# Side-chain replacements in an antibody Fv against ribonuclease P protein

The target was the ribonuclease P protein component from Eubacteriales: MKKILTLKKNYEFRYVLNKGKVYYGNQIIVYINKNKKYTNILGIAINTKLGKAVRRNRVKRLIRENYRIINKDIEQGYNIVFLWNKNINIKQANYFEIKKDMKNIFKRAKLM

Starting Fv, numbered sequentially along each chain: VH: QVQLQESGPELVKPGASVKISCKASGYSFTDSLISWVKQSNGKSLEWIGIIRAILGGTNYNQKFKGKATLTVDQASSTAYMQLNSLTSEDSAVYYCVRSEIANPSTFYWGQGTTLTVSS VL: DIVLTQSPSSIYASLGERVTLTCKASQDIYGYVNWFQQKPGKSPKTLIYRTSNLADGVPSRFSGGGSGQDYSLTISSLEFEDIGIYYCLQYDVLPNTFGGGTRLEIK

Structure prediction before any mutation:
Amino acid sequence: MKKILTLKKNYEFRYVLNKGKVYYGNQIIVYINKNKKYTNILGIAINTKLGKAVRRNRVKRLIRENYRIINKDIEQGYNIVFLWNKNINIKQANYFEIKKDMKNIFKRAKLM
Amino acid sequence: QVQLQESGPELVKPGASVKISCKASGYSFTDSLISWVKQSNGKSLEWIGIIRAILGGTNYNQKFKGKATLTVDQASSTAYMQLNSLTSEDSAVYYCVRSEIANPSTFYWGQGTTLTVSS
Amino acid sequence: DIVLTQSPSSIYASLGERVTLTCKASQDIYGYVNWFQQKPGKSPKTLIYRTSNLADGVPSRFSGGGSGQDYSLTISSLEFEDIGIYYCLQYDVLPNTFGGGTRLEIK
């Protein structure tokens, strides 16, 4: 339906980070690996060292909001892990910058 | 804070193998991406391959497949590159280069390991 | 493999001059370019990552730019400590590849 499917286990995240192709945005870093399912599966991993939980949860929410909309228009069958770019202060998280990054990354990855 | 310490210079005979180490300190080794780079004649730089400390996943430059083998030891926070069947063309300075999963474009270079292959 | 062509191969410039080095890729590399400085007898040092971002501790006289296949490194006012070889690296497509380097000397 509109529900976002998510990675559940730590090993699933590590596998995508270990084998997936990396794409660089200004605020986000994205690892993408083909899966054996019919849907895209989302992971978001924000290092606890990057900021307080409130700030990290805001970033996760901004990523989910953008992804929910954009995922309707991209190829399916991928595990997609989002990270925050460590070089960018987490307080600078911006909905529209993340949107631009996400669209550019998915075009680059030929999912759009 | 990030420190990469490579093993010291090596003088070896043709046909031998050598294992160069790269000890990382200053942060979580699990988040490390370790690349290896060959510098020939003090100028030409070639990327050998990368190993991801998280699960040991590798990608090699096809030119170095069979020549180089990359490994990591989590317990000692050390990456290794083994070079096999050495010839004089393997004489070079070898660098380990670190980046992070969440910052994969920022590179920190080791001090280099000079390898001399001489009969 | 993606070929990076650096030009010029050597620069011989005066102190205080503005110097621009170029790096041309054989295909679009989407800004996945780093620049490194190697001073005589030293290991490479990162100057610029991802086209235009200044690495920590690098003087503000260094800047990077470009897009598509064409990238550049600029030193706004050449200083004596800038002598060395400058390399570009692409990391868009494996294997990662380096340019041949630009040697910078002072008149």

The structures and binding effects described here may be plausible, but all were computed and none was measured.

## 1. Heavy A102G and light Y32F

Combining heavy A102G with light Y32F gave a variant that ranked lower than its parent, the starting Fv. In CDR-H3, glycine kept the main-chain hydrogen bond that Ala102 had made with the backbone of target Lys86. In CDR-L1, phenylalanine lacked the hydroxyl of Tyr32 and lost the hydrogen bond to the backbone of target Tyr24, though it lay against target Tyr24, Gly25 and Arg108.

Heavy Asn103 and light Arg50 picked up contacts with target Lys86 and Asn26, respectively, while hydrogen bonds from light Tyr49 to target Asn87 and from light Asp92 to target Lys21 disappeared. Either replacement could have caused the predicted loss.

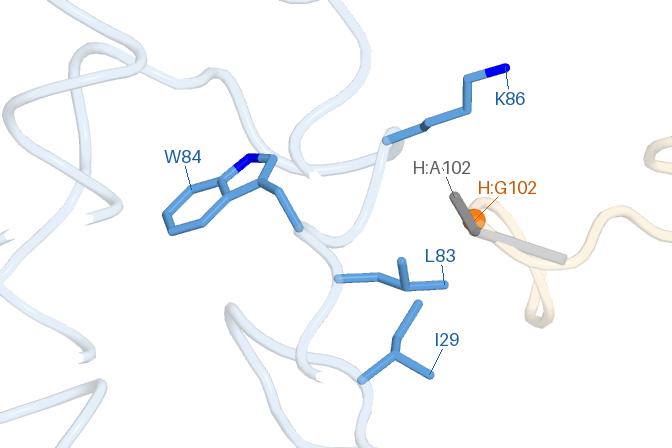
Heavy A102G near target Ile29, Leu83, Trp84 and Lys86, with the old side chain in gray, the new one in orange and the target residues in blue. Each close-up shows one of several predicted models, with close polar atoms joined by dashes; the discussion ignores those that don't recur across predictions.

## 2. Light Y32W

With light Y32W alone, predicted binding was much weaker. Tyrosine had rested against target Tyr24 and hydrogen-bonded to its backbone, whereas the tryptophan variant could not be placed reliably on the target. The larger indole may have been too bulky for the space beside this strand.

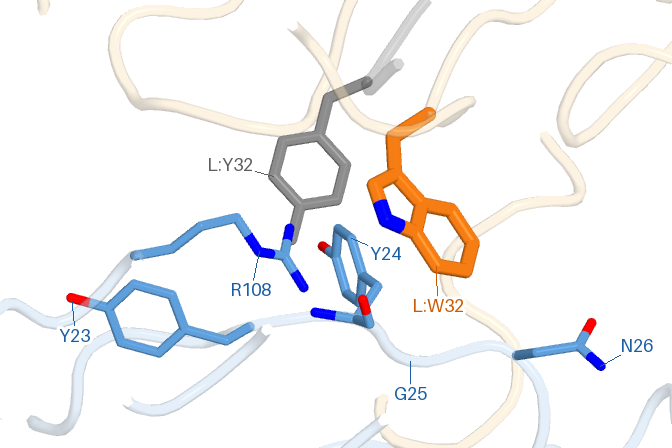
Light Y32W beside target Tyr23, Tyr24, Gly25, Asn26 and Arg108.

## 3. Heavy I54F

Heavy I54F had a strongly negative predicted effect. Ile54, in CDR-H2, had nestled against Arg14, Leu17 and Asn18 on a target helix, and with phenylalanine the binding arrangement became uncertain. Both side chains are hydrophobic, so the site probably depended on the compact, branched shape of isoleucine as well.

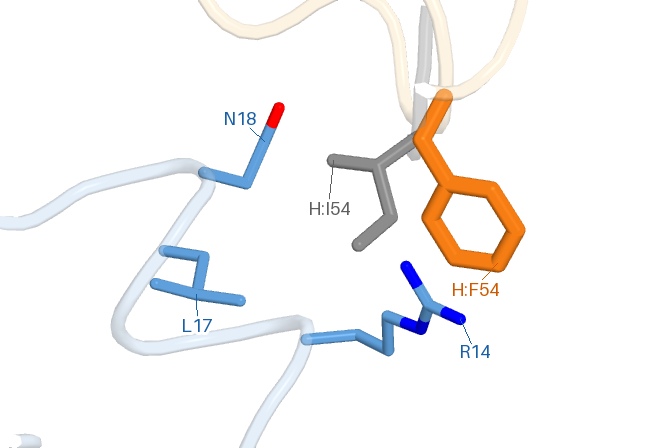
Heavy I54F with target Arg14, Leu17 and Asn18.

## 4. Light R50K and Y91H

The variant carrying light R50K and Y91H ranked far lower. Arg50, in CDR-L2, had only grazed target Tyr24, Gly25, Asn26 and Asn85, while Tyr91, in CDR-L3, had pressed against target Tyr24. No dependable model of the new complex emerged. Lysine preserved the charge but not the flat guanidinium group, and histidine offered a smaller, more polar ring. Either could have unsettled the fit around target Tyr24.

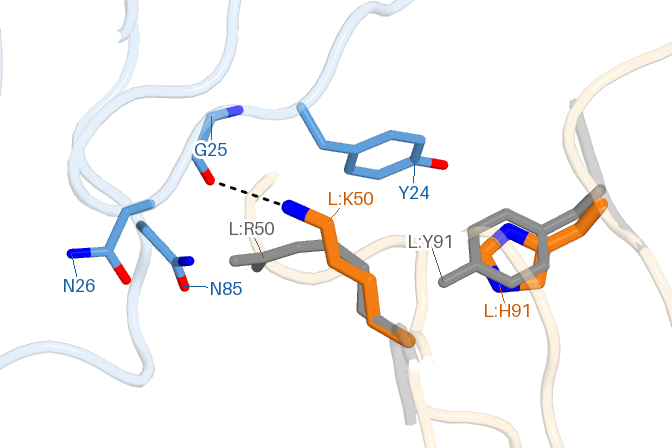
Light R50K and Y91H near target Tyr24, Gly25, Asn26 and Asn85.

## 5. Light Y32P

Light Y32P produced a predicted gain, and this variant became the parent. Proline stayed in contact with target Tyr24 but gave up the hydrogen bond to its backbone, so that bond was evidently dispensable. The contacts alone did not explain the gain. A small ring that restricts the backbone may have steadied CDR-L1 or eased crowding, which would also fit the lower ranks of the phenylalanine and tryptophan variants.

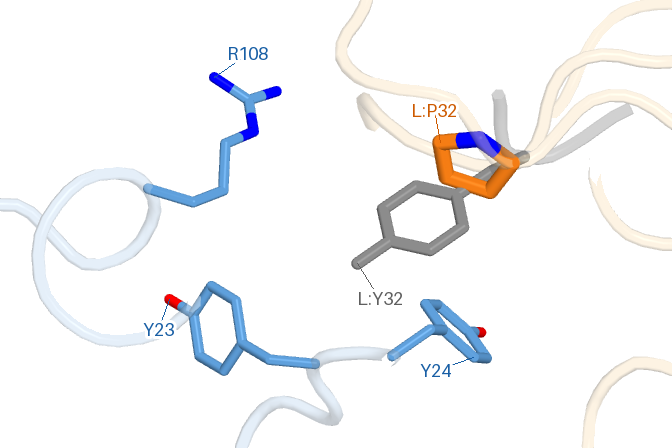
Light Y32P with target Tyr23, Tyr24 and Arg108.

## 6. Heavy R52V

The heavy R52V variant was expected to be a much weaker binder. In the parent, this CDR-H2 arginine lay against target Asn18 and hydrogen-bonded to the backbone of target Asn18 and Gly20. With valine, the Fv had no well-defined position on the target. A short, nonpolar side chain could neither reach as far nor donate hydrogen bonds, which plausibly accounted for the loss.

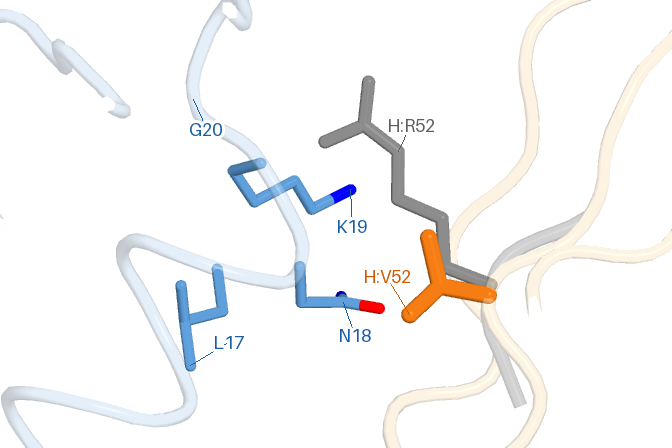
Heavy R52V, laid onto the parent's pose, with target Leu17, Asn18, Lys19 and Gly20.

## 7. Heavy N103S and light N96Q

Heavy N103S together with light N96Q made predicted binding much stronger, and both joined light Y32P in the new parent. Heavy Asn103, in CDR-H3, had hydrogen-bonded to target Asn87, whereas the shorter serine only brushed target Lys86 and Asn87. Light position 96, in CDR-L3, made no lasting target contact as either asparagine or glutamine. Meanwhile, light Tyr49 in the framework came to rest against target Asn87.

These small shifts did not readily explain so large a gain. Serine may have let the target loop settle closer, or glutamine may have supported the binding loops from within the Fv, but neither was tested alone.

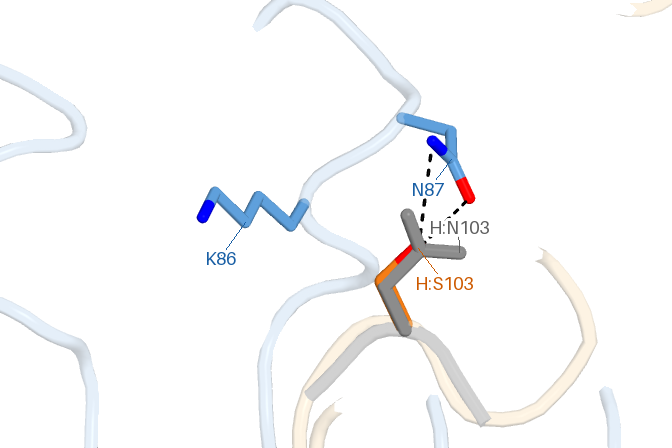
Heavy N103S beside target Lys86 and Asn87.

## 8. Heavy R52N

For heavy R52N, the predicted effect was strongly negative. In this parent, Arg52 leaned on target Asn18 without the earlier backbone hydrogen bonds, and the asparagine variant yielded no trustworthy arrangement. Asparagine can donate hydrogen bonds, but like valine it is short and uncharged. This suggested that arginine's reach, charge or flat end group mattered more than polarity alone.

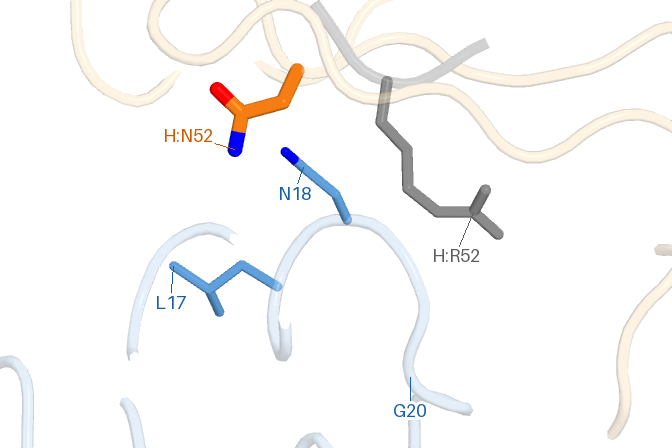
Heavy R52N with target Leu17, Asn18 and Gly20.

## 9. Heavy I54K and light Y91S

Pairing heavy I54K with light Y91S brought a large predicted loss. Ile54 had fitted against target Arg14, Leu17 and Asn18, and Tyr91 against target Tyr24, but the variant's placement was too uncertain to assign contacts. Lysine may have been repelled by target Arg14, while serine removed the ring that had met target Tyr24. Their separate contributions remained unknown.

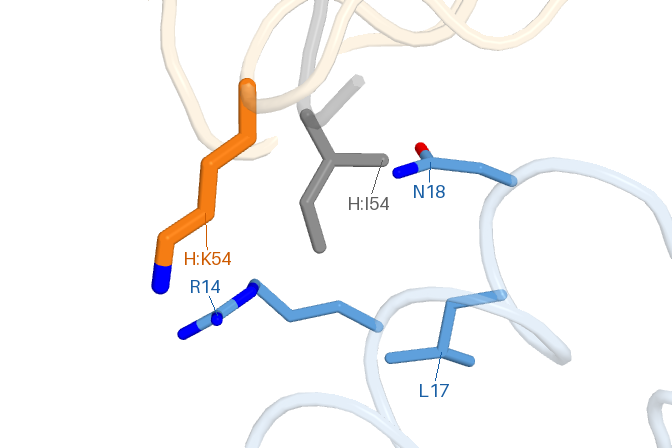
Heavy I54K near target Arg14, Leu17 and Asn18.

## 10. Heavy L33F and light Y30E

A variant with heavy L33F and light Y30E ranked lower than the parent. In CDR-H1, phenylalanine made fuller contact with target Tyr31, which leucine had hardly reached. In CDR-L1, glutamate kept the contact that Tyr30 had made with target Arg108 and added a hydrogen bond to it through its own backbone, but formed no salt bridge. Heavy Arg52 also gained hydrogen bonds to the backbone of target Leu17 and Gly20.

The added contacts left the predicted loss unexplained. Strain from the larger phenylalanine and the cost of stripping water from glutamate were both possibilities.

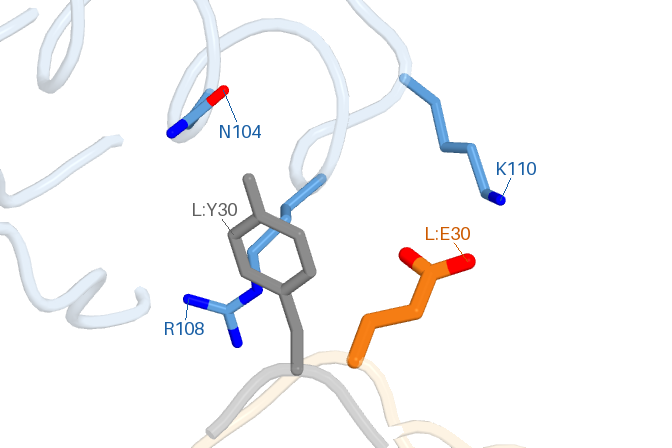
Light Y30E with target Asn104, Arg108 and Lys110.

## 11. Heavy L55W and light Y30W

Predicted binding was far weaker with heavy L55W and light Y30W. Leu55, in CDR-H2, had sat against target Arg14 and Asn18, with its backbone hydrogen-bonded to the latter, and light Tyr30 had lain along target Arg108. The variant did not settle into a reliable binding mode. The extra bulk of tryptophan could have interfered at either site.

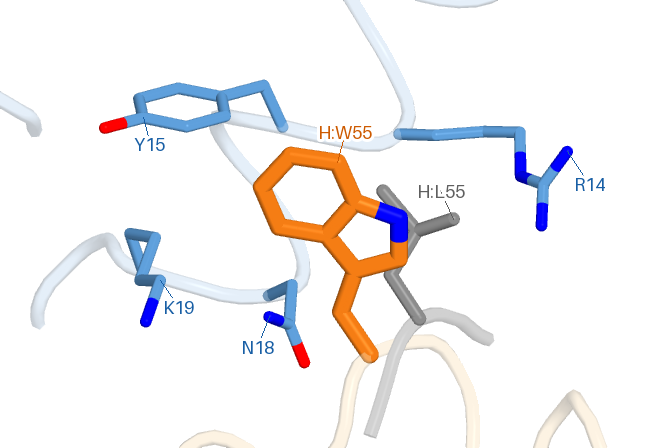
Heavy L55W beside target Arg14, Tyr15, Asn18 and Lys19.

## 12. Heavy L55S

On its own, heavy L55S ranked far lower. Leucine's contacts with target Arg14 and Asn18 gave way to an uncertain complex. Serine had the same backbone groups available for hydrogen bonding to target Asn18, so the likelier problem was the missing nonpolar surface, which may have held the loop against the helix.

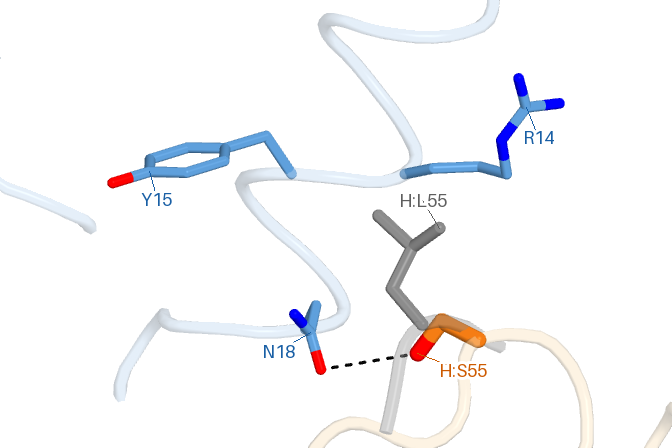
Heavy L55S with target Arg14, Tyr15 and Asn18.

## 13. Heavy L55F

Heavy L55F also gave a large predicted loss. Where leucine had fitted against target Arg14 and Asn18, phenylalanine left the Fv without a convincing placement. Together with the serine and tryptophan variants, this suggested that the site preferred a medium-sized aliphatic side chain to a small polar group or an aromatic ring.

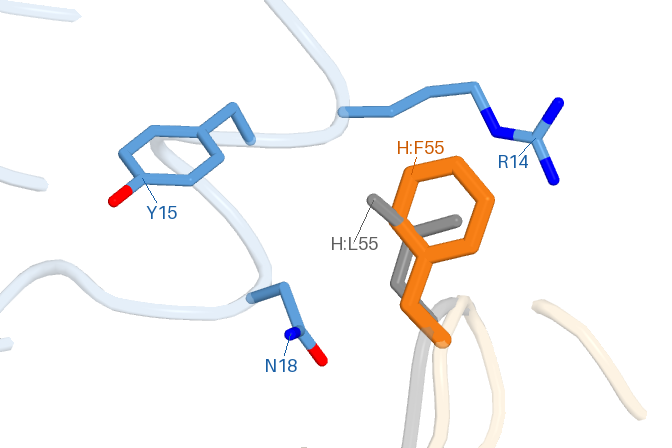
Heavy L55F near target Arg14, Tyr15 and Asn18.

## 14. Heavy L55F and light Y30H

When heavy L55F was combined with light Y30H, the variant was expected to be a far weaker binder than the parent. This time the complex could be modelled. Phenylalanine kept leucine's contacts with target Arg14 and Asn18, including the backbone hydrogen bond, and histidine met target Arg108 as tyrosine had. The contacts therefore did not account for the drop. Since L55F alone had ranked far lower, it could have been responsible here too, leaving histidine's effect unclear.

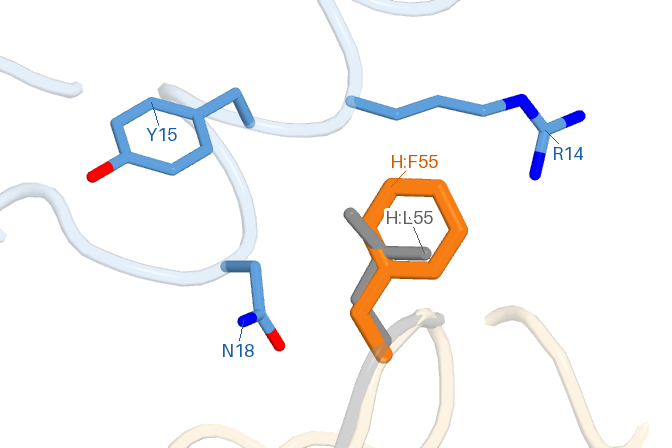
Heavy L55F, from the variant that also carried light Y30H, with target Arg14, Tyr15 and Asn18.

## 15. Heavy R52V

Heavy R52V, now made in the parent carrying heavy N103S and light N96Q, again had a strongly negative predicted effect. Arginine had rested on target Asn18, and valine left the binding orientation unresolved. The same result in both backgrounds supported a preference for the long, charged side chain, whether or not it was modelled as hydrogen-bonding to the target backbone.

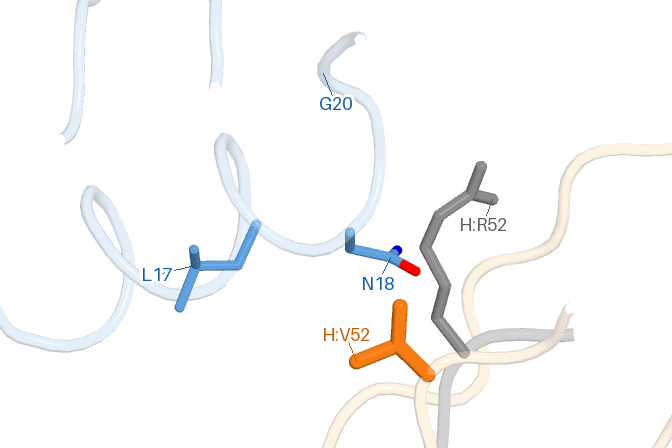
Heavy R52V beside target Leu17, Asn18 and Gly20.

## 16. Light Y91G and D92H

With light Y91G and D92H in CDR-L3, predicted binding was much weaker. Tyr91 had touched target Tyr24, but glycine made no consistent target contact. Asp92 had formed a salt bridge with target Arg108, whereas histidine lay against target Tyr23 instead. Losing the aromatic contact and losing the charge pair were both plausible causes, and this variant could not separate them.

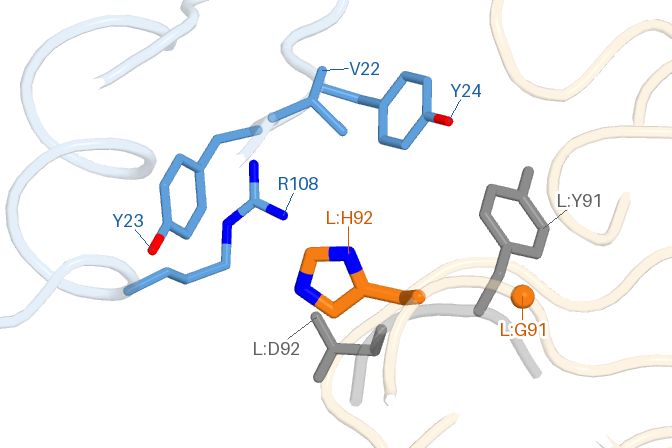
Light Y91G and D92H with target Val22, Tyr23, Tyr24 and Arg108.

## What the predictions favored for this target

The best design was variant 7, which carried light Y32P, heavy N103S and light N96Q. It ranked far higher than the starting Fv, and its interface was predicted with confidence.

Its sequence was: VH: QVQLQESGPELVKPGASVKISCKASGYSFTDSLISWVKQSNGKSLEWIGIIRAILGGTNYNQKFKGKATLTVDQASSTAYMQLNSLTSEDSAVYYCVRSEIASPSTFYWGQGTTLTVSS VL: DIVLTQSPSSIYASLGERVTLTCKASQDIYGPVNWFQQKPGKSPKTLIYRTSNLADGVPSRFSGGGSGQDYSLTISSLEFEDIGIYYCLQYDVLPQTFGGGTRLEIK

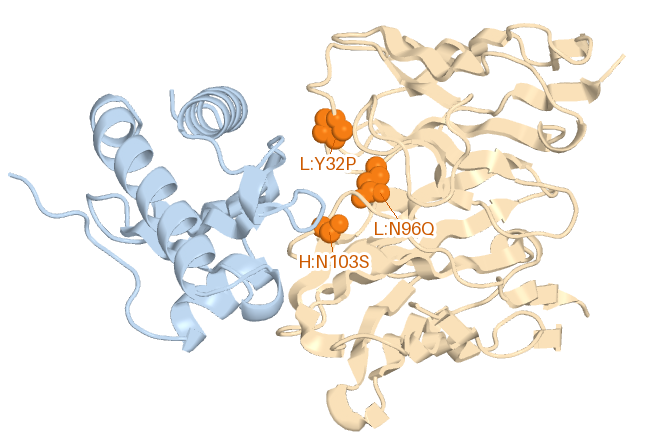
The whole final complex, with the target in pale blue, the Fv in pale orange and the side chains that differ from the start as orange spheres.

At the target helix bearing Arg14, Leu17 and Asn18, the predictions favored a long arginine at heavy 52 and branched aliphatic side chains at heavy Ile54 and Leu55. The backbone of heavy Leu55, Gly56 and Gly57 supplied hydrogen bonds to target Asn18.

In CDR-H3, nonpolar heavy Ile101 met target Leu17 and Tyr31, and heavy Pro104 met target Val22, Tyr24 and Ile29. At the target loop, heavy Glu100 formed a salt bridge with Lys86, heavy Ala102 bonded to that residue's backbone, and heavy Thr106 hydrogen-bonded to Asn87. Of these, only Ala102 was varied, so the evidence came mainly from the modelled contacts. Heavy Ser103 and light Gln96 were favored as a pair.

Around target Tyr24, the preferred arrangement was a compact proline at light 32 alongside light Tyr91 and Arg50, the last also hydrogen-bonding to target Asn26. Target Arg108 was met by aromatic light Tyr30 and acidic light Asp92. Apart from position 32, these were changed only in combinations, so their individual importance was less certain.

The predictions argued against short side chains at heavy 52, aromatic rings at heavy 54 or 55, serine at heavy 55 and tryptophan at light 32. Overall, they seemed to favor a close fit in size and shape over extra bulk or additional hydrogen bonds.